The starting design was a 70-residue minibinder that laid two helices across the strands of its target, a SiaC family regulatory phosphoprotein domain-containing protein from Cytophagales. All structures and binding effects here were computed, not observed.

Target sequence: MDELTCQDCNIQYAGQYEVVLIKGDLESPGCITRLKEVMVSISEHLKAQCTLRVYFALENSNKKIKHNVINFLEQLESVRSHKKSIRIFWLYPIGNNKVEHLGYFLQTSFSMTFAILPSY

Starting binder sequence: SKEKREKYAEKIYKVLEKQFDEGIDKKLEKMGLSEKEKKEKKKEMKKEFKKRFVEATEKDIKQDEEEEAQ

Predicted starting complex, target first:
Amino acid sequence: MDELTCQDCNIQYAGQYEVVLIKGDLESPGCITRLKEVMVSISEHLKAQCTLRVYFALENSNKKIKHNVINFLEQLESVRSHKKSIRIFWLYPIGNNKVEHLGYFLQTSFSMTFAILPSY
Amino acid sequence: SKEKREKYAEKIYKVLEKQFDEGIDKKLEKMGLSEKEKKEKKKEMKKEFKKRFVEATEKDIKQDEEEEAQ
Repeated sequence: MDELTCQDCNIQYAGQYEVVLIKGDLESPGCITRLKEVMVSISEHLKAQCTLRVYFALENSNKKIKHNVINFLEQLESVRSHKKSIRIFWLYPIGNNKVEHLGYFLQTSFSMTFAILPSY
Repeated sequence: SKEKREKYAEKIYKVLEKQFDEGIDKKLEKMGLSEKEKKEKKKEMKKEFKKRFVEATEKDIKQDEEEEAQ
């Protein structure tokens, strides 16, 4: 029963709403482990041929964060049905070129539809 | 449905609002504004971003509706 109400939680999965939120600093303690755990829950969701929306609002990016985001998206592509879509909302802080460029790189590297927007 | 998606987009915005407020405050500190000017600019920045977020949500819903009509 995740209701998307926790402002301090970097990663929230609401399966009944078909939504994942990934925000903040992924290098925070336990965050990458949580991301891998959420992927397990999503795998079961996607076997039912449902749609999924993934919201990214990362505060920063580096080599480790990029690697784990790529792995997450690769797993999403590998488990989804070809008849269903995964849509990515990529929110980047205005002026943060690392996060902005990661969004465009991922958009060209994956088949999902990306909506890339500046944020704060 | 459309209503369901609009509801969850609003929930996402609300969860992100603290992070957005902090990001806006950091940008305003660099601008040398009075406290009154910071308050007004922050209100404008939040309104502008919310408009972009709503527009992206509406585009997503419209795309969904077109695909379902196929």

On binder helix 1, I12, V15 and L16 gathered around target L21. On helix 2, F49 and F53 rested against target L91, while the acids D60, D64 and E67 paired with target R87, the first two also reaching target R53. Both helices touched the target's terminal Y120.

## Design 1: V15I

Predicted affinity after V15I stood about level with that of the start, which remained the working design. Isoleucine kept valine's contacts with target L4, L21 and K23 and exchanged T5 for Q7. The site apparently had room for another carbon without rewarding it.

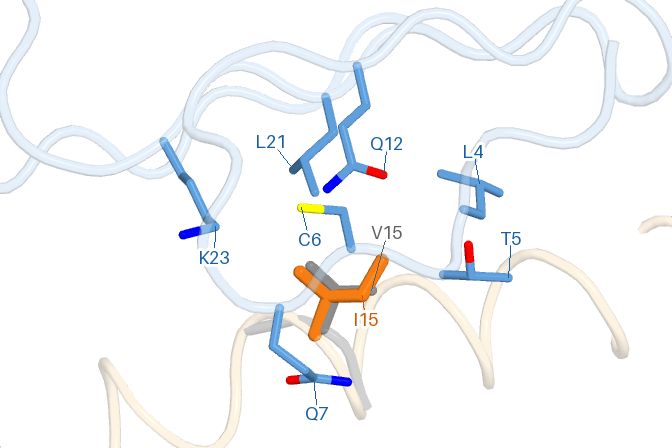
V15I among target L4, Q7, L21 and K23, with the old side chain gray, the new one orange and target residues blue. These views use one predicted model apiece and draw its polar contacts as dashes; only those that persist from model to model count as bonds in the text.

## Design 2: K27E+D64L

K27E+D64L made for a far worse binder in the prediction. Binder position 27 lost its hydrogen bond to the backbone of target I94 and now only grazed Y120. Leucine at 64 still touched target R87 but could not form aspartate's salt bridges to R53 and R87. Either loss could have contributed.

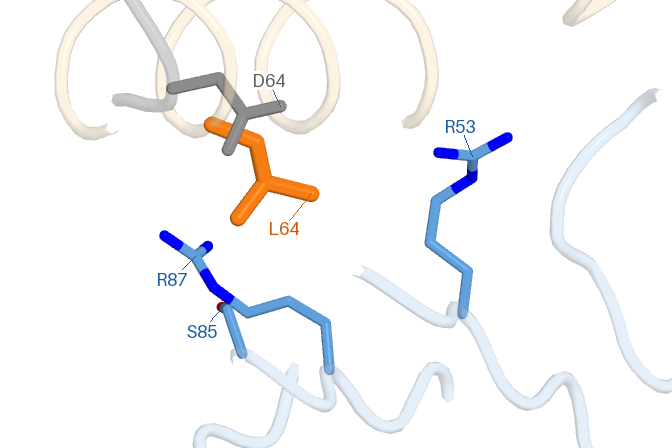
D64L beside target R53, S85 and R87.

## Design 3: Q19K+Q63R

With Q19K+Q63R, the binder was predicted to bind more loosely than the working design. Binder Q19 had hydrogen-bonded to the target backbone at G24 and A57; lysine gave this up and sat near target K23. Arginine at 63 likewise lay near target R87. Repulsion between like charges was plausible, but neither substitution could be blamed alone.

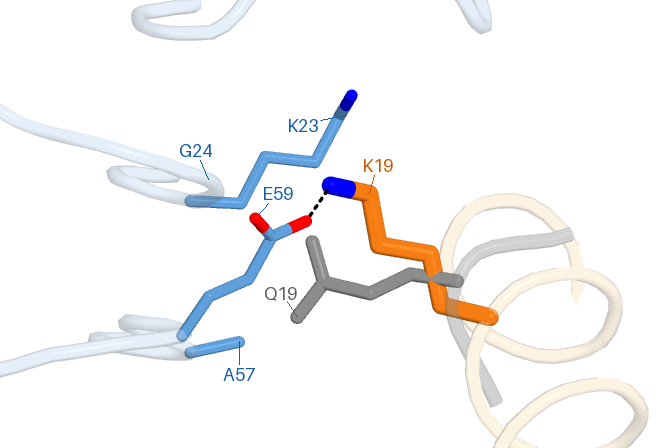
Q19K near target K23, G24, A57 and E59.

## Design 4: G23S+K27R

Given G23S+K27R, binding was expected to improve, and this became the working design. Where glycine had scarcely reached target Y120, serine lay against it and hydrogen-bonded to its backbone. Arginine preserved lysine's bond to the backbone of target I94, and binder F20 gained contact with target S119 and Y120. A closer fit around the target's terminus may explain the pair's gain.

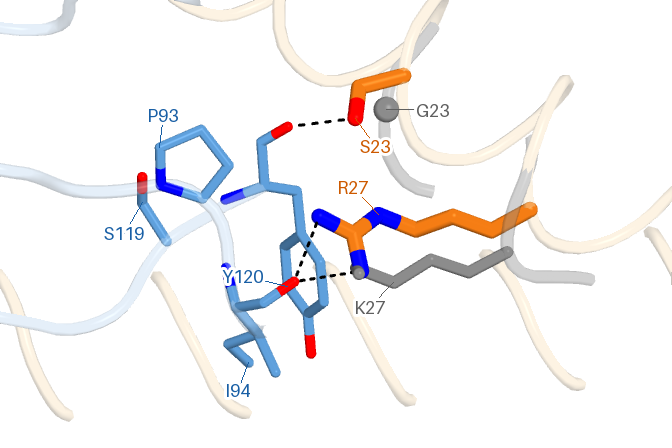
G23S and K27R near target P93, I94, S119 and Y120.

## Design 5: R27P+E48D

The next change, R27P+E48D, left the modelled hold far looser. Proline lost arginine's contacts with target I94 and Y120, and the shorter acid at 48 lost a marginal touch on Y120. Binder L16 also came away from target L21 and K23. Proline lacks the backbone NH that helices rely on, so it may have disturbed helix 1, though it was not tested alone.

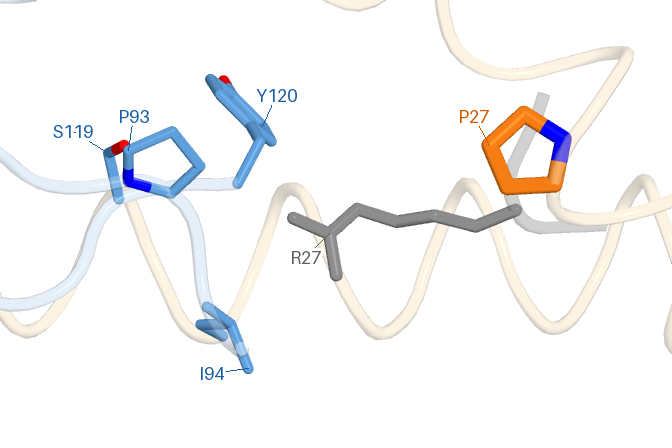
R27P near target I94 and Y120.

## Design 6: M45L

Relative to the working design, M45L was predicted to bind worse. Both side chains lay against target Y120 from helix 2, and the leucine variant even added a backbone hydrogen bond to it. These contacts did not explain the decline.

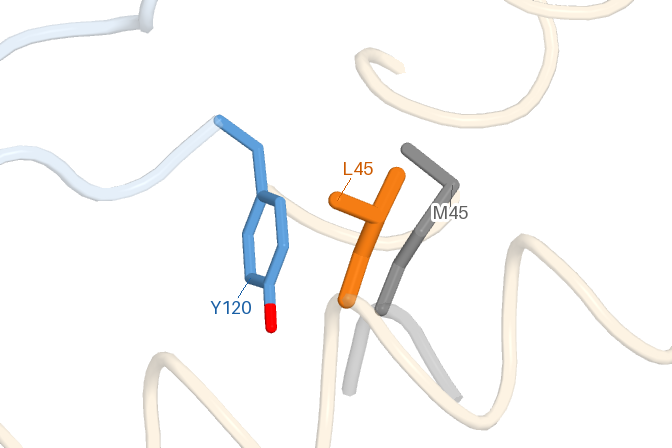
M45L beside target Y120.

## Design 7: F53H

Computed affinity after F53H stood roughly level with that of the working design, which was kept. Phenylalanine had rested on target Y55, whereas the smaller, more polar histidine found no stable partner. The binder shifted, its Y8 gaining hydrogen bonds to target E18 and the backbone of Y17, which perhaps offset the loss.

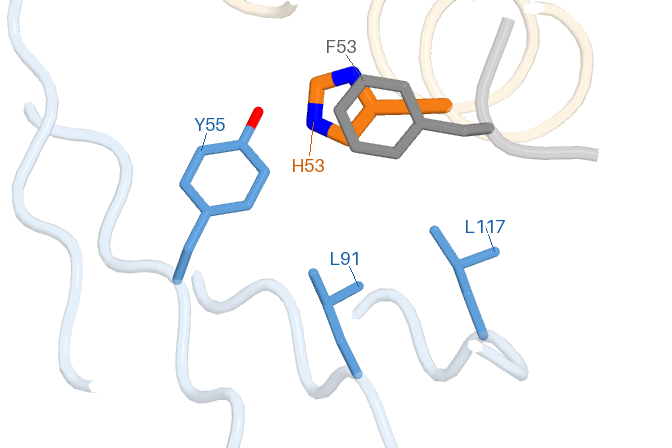
F53H near target Y55, L91 and L117.

## Design 8: L16K

L16K made for a far worse predicted binder. Leucine had nestled against target L21, K23 and A57. The variant could not be placed reliably, so its contacts were unknown. A charge probably suited this largely nonpolar patch poorly, especially beside a target lysine.

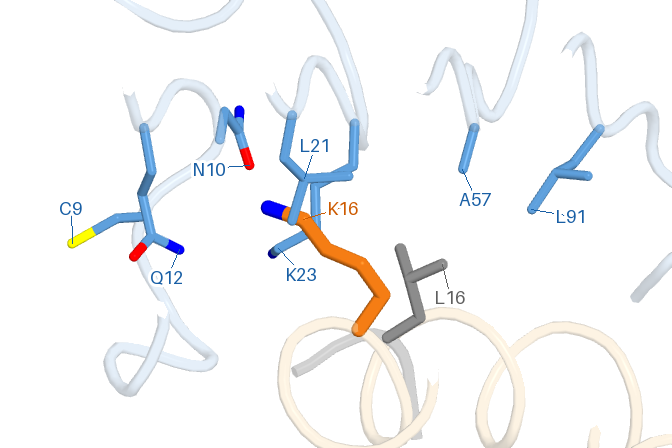
L16K laid onto the earlier design's pose, near target L21, K23 and A57.

## Design 9: Y8R

With Y8R, the binder was predicted to bind more tightly, and it became the working design. Tyrosine had leaned on target L4, Y17 and V19. Arginine instead formed a salt bridge with target E18, despite the like charge of R53 nearby. The pose shifted, bringing binder V15 to target Q12 and Y17, and binder L16 to target Y55. The gain could have come from the charge pair, the new seating or both.

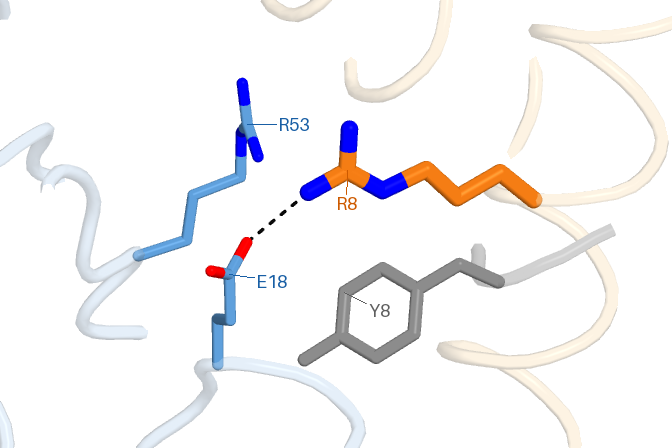
Y8R near target E18 and R53, with the old binder laid onto the new pose.

## Design 10: L16F+D64Q

Given L16F+D64Q, expected binding was essentially unaltered, and neither substitution was kept. Phenylalanine retained leucine's contacts with target L21 and Y55 and extended to Q12, V19 and V20. Glutamine at 64 hydrogen-bonded to target T51 and R53 but gave up the salt bridges. Broader packing may have balanced the lost charge.

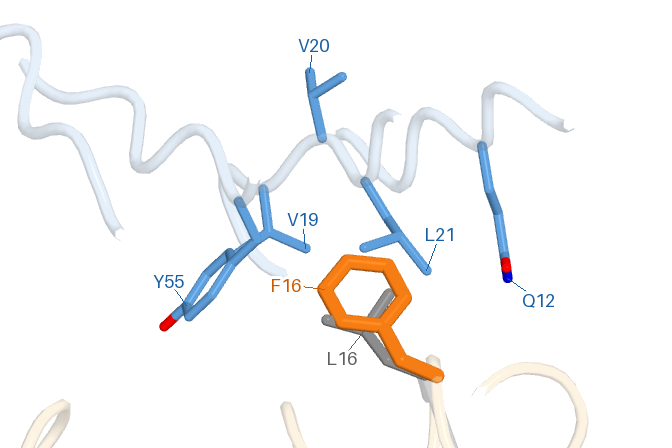
L16F among target Q12, V19, V20, L21 and Y55.

## Design 11: A56T+E68N

A56T+E68N left the modelled hold neither tighter nor looser, and was set aside. Threonine added target F89 to alanine's contact with L117, while position 68 lost a faint touch on target C50 and T51. Both were small adjustments along helix 2.

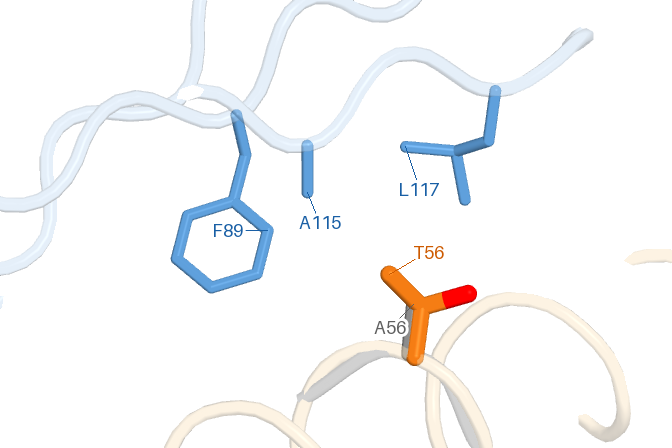
A56T beside target F89, A115 and L117.

## Design 12: Q19K

Relative to the working design, Q19K alone was predicted to bind about the same, and was not adopted. In the shifted pose, glutamine hydrogen-bonded to target E3 and N10. Lysine lost those bonds but still lay along target N10, L21 and K23, suggesting that a long side chain sufficed in this setting.

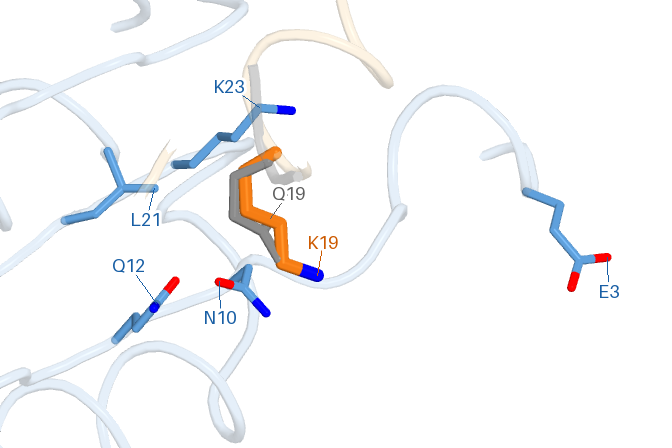
Q19K among target E3, N10, L21 and K23.

## Design 13: I12F+E22Y

Predicted affinity after I12F+E22Y fell below that of the working design. Phenylalanine at 12 kept target V19 but left Y55 for Y17 and R53. Tyrosine at 22 only brushed target K23, with which glutamate had formed a salt bridge. Poorer fit of the bulky ring at 12 was one possible cause, but the pair was not separated.

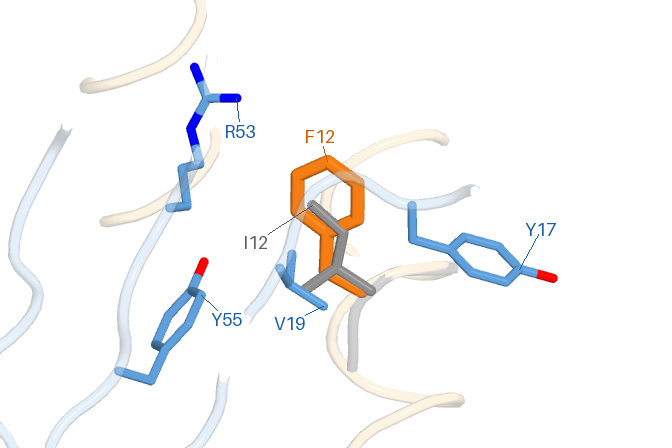
I12F among target Y17, V19, R53 and Y55.

## Design 14: E22K

E22K made for an essentially unchanged binder in the prediction, and was not kept. Reversing the charge removed the salt bridge to target K23, which gained a hydrogen bond from binder S23. The bridge therefore seemed dispensable, or easily replaced.

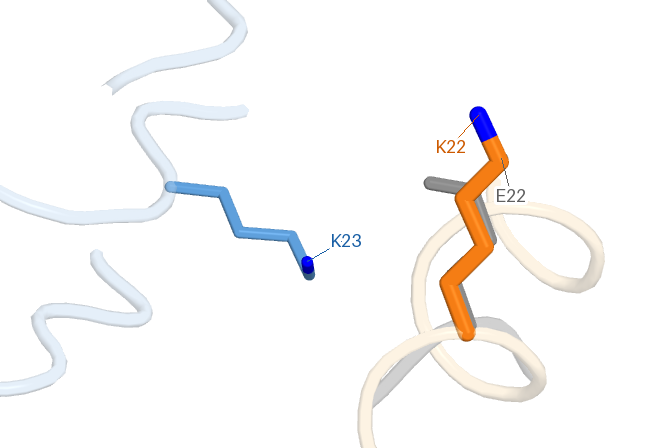
E22K beside target K23.

## Design 15: M45Q

With M45Q, the binder was predicted to bind much like the working design, so methionine stayed. Glutamine maintained the contact with target Y120. It is unbranched near the backbone and similar to methionine in reach, so the contrast with leucine suggested that shape mattered more here than hydrophobicity.

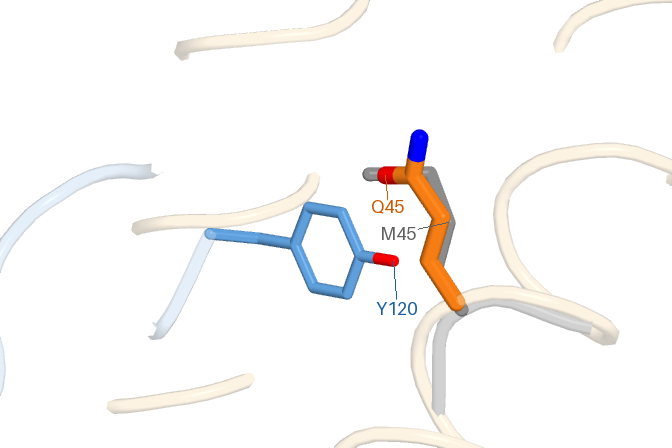
M45Q beside target Y120.

## Design 16: E68R

Given E68R, expected binding was about the same, and the working design stood. Glutamate had hardly reached target C50 and T51; the longer arginine hydrogen-bonded to T51 and the backbone of C50. Bonds near a helix end may earn little because they compete with water and restrain a mobile side chain.

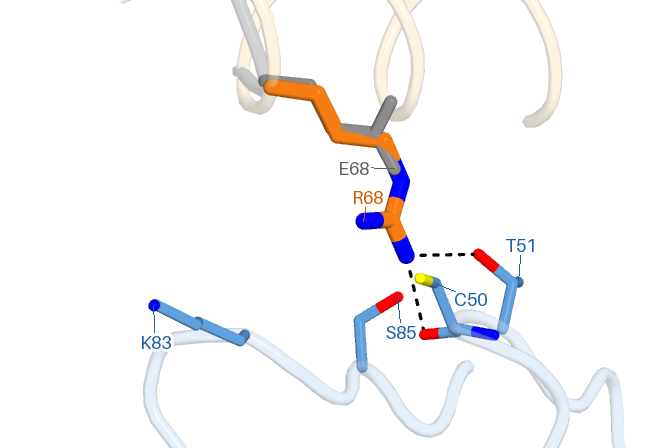
E68R near target C50, T51, K83 and S85.

## Design 17: S23A

S23A made the computed hold neither tighter nor looser, and serine was retained. In this pose serine only skimmed target K23 and Y120, while alanine settled against Y120. The hydroxyl thus appeared unnecessary by this stage. Binder R27 also lost its bond to target I94 without an evident net cost.

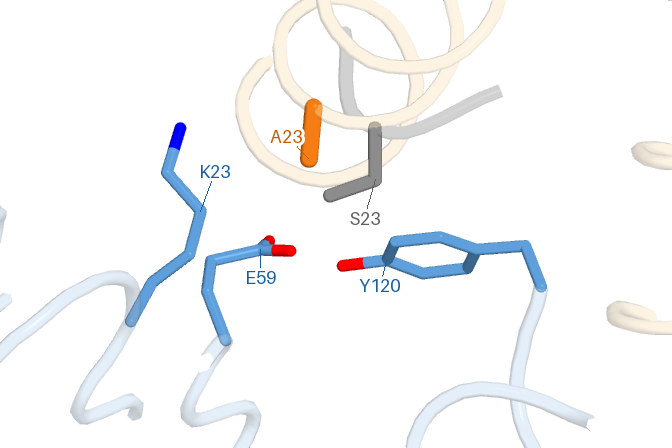
S23A near target K23, E59 and Y120.

## Design 18: E22I+I61K

Relative to the working design, E22I+I61K was predicted to bind far worse. Position 22 lost its salt bridge to target K23, and position 61 its slight touch on target R53. The pose shifted, separating binder R8 from target E18. Since E22K had been tolerated, the K23 bridge alone was an unlikely explanation. Lysine at 61 may have unsettled the binder near the target's arginines, but it was not tested alone.

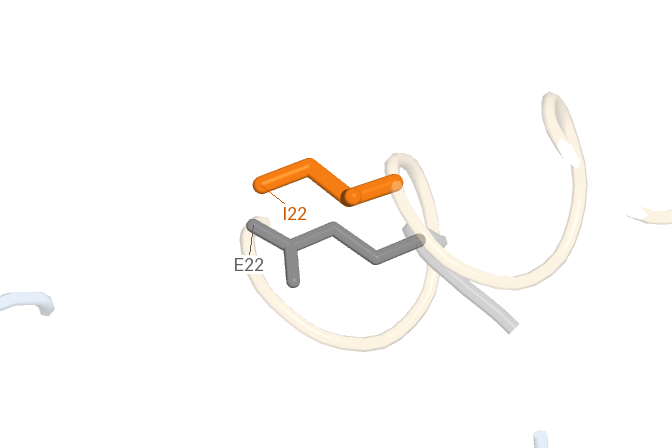
E22I with the old binder laid onto the new pose and no target residue close enough to draw.

## Design 19: E48W+D64W

Predicted affinity after E48W+D64W stood about level with that of the working design, and the pair was not adopted. Tryptophan at 48 replaced a hydrogen bond to target Y120 with packing against I94, P118 and Y120. Tryptophan at 64 lay against target T51 and R87, without aspartate's salt bridges or hydrogen bonds. Added surface may have compensated for lost polar contacts.

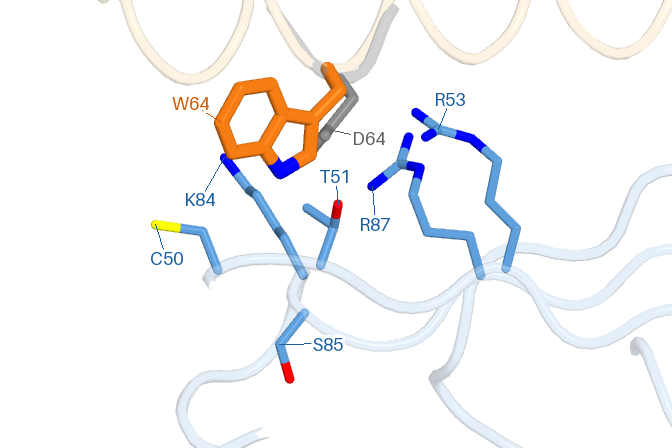
D64W among target T51, R53, S85 and R87.

## What the predictions favored

The best design was design 9, carrying Y8R+G23S+K27R. It was predicted to bind far better than the start, with a confidently modelled interface.

Final sequence: SKEKREKRAEKIYKVLEKQFDESIDKRLEKMGLSEKEKKEKKKEMKKEFKKRFVEATEKDIKQDEEEEAQ

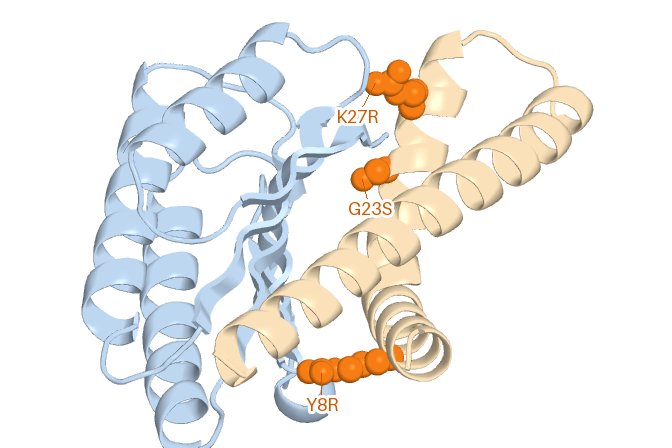
The final complex, with the target pale blue, the binder pale orange and side chains that differ from the start as orange spheres.

On helix 1, the predictions favored arginine at 8 facing target E18, and nonpolar residues at 12, 16 and 20 covering target V19, L21, Y55 and L91. Around target Y120, they favored serine or alanine at binder position 23 together with arginine at 27, and methionine or glutamine at 45, with binder I24 and F49 completing the packing. On helix 2, acids at 60, 64 and 67 met the basic patch of target R53 and R87, although 64 accepted glutamine or tryptophan when a second substitution added packing elsewhere.

The predictions argued most directly against lysine at binder position 16 and leucine at 45. Evidence from pairs also cautioned against proline or glutamate at 27, phenylalanine at 12, and positive charge at 61 or 63. Extra contacts alone, as at 68, brought no predicted gain.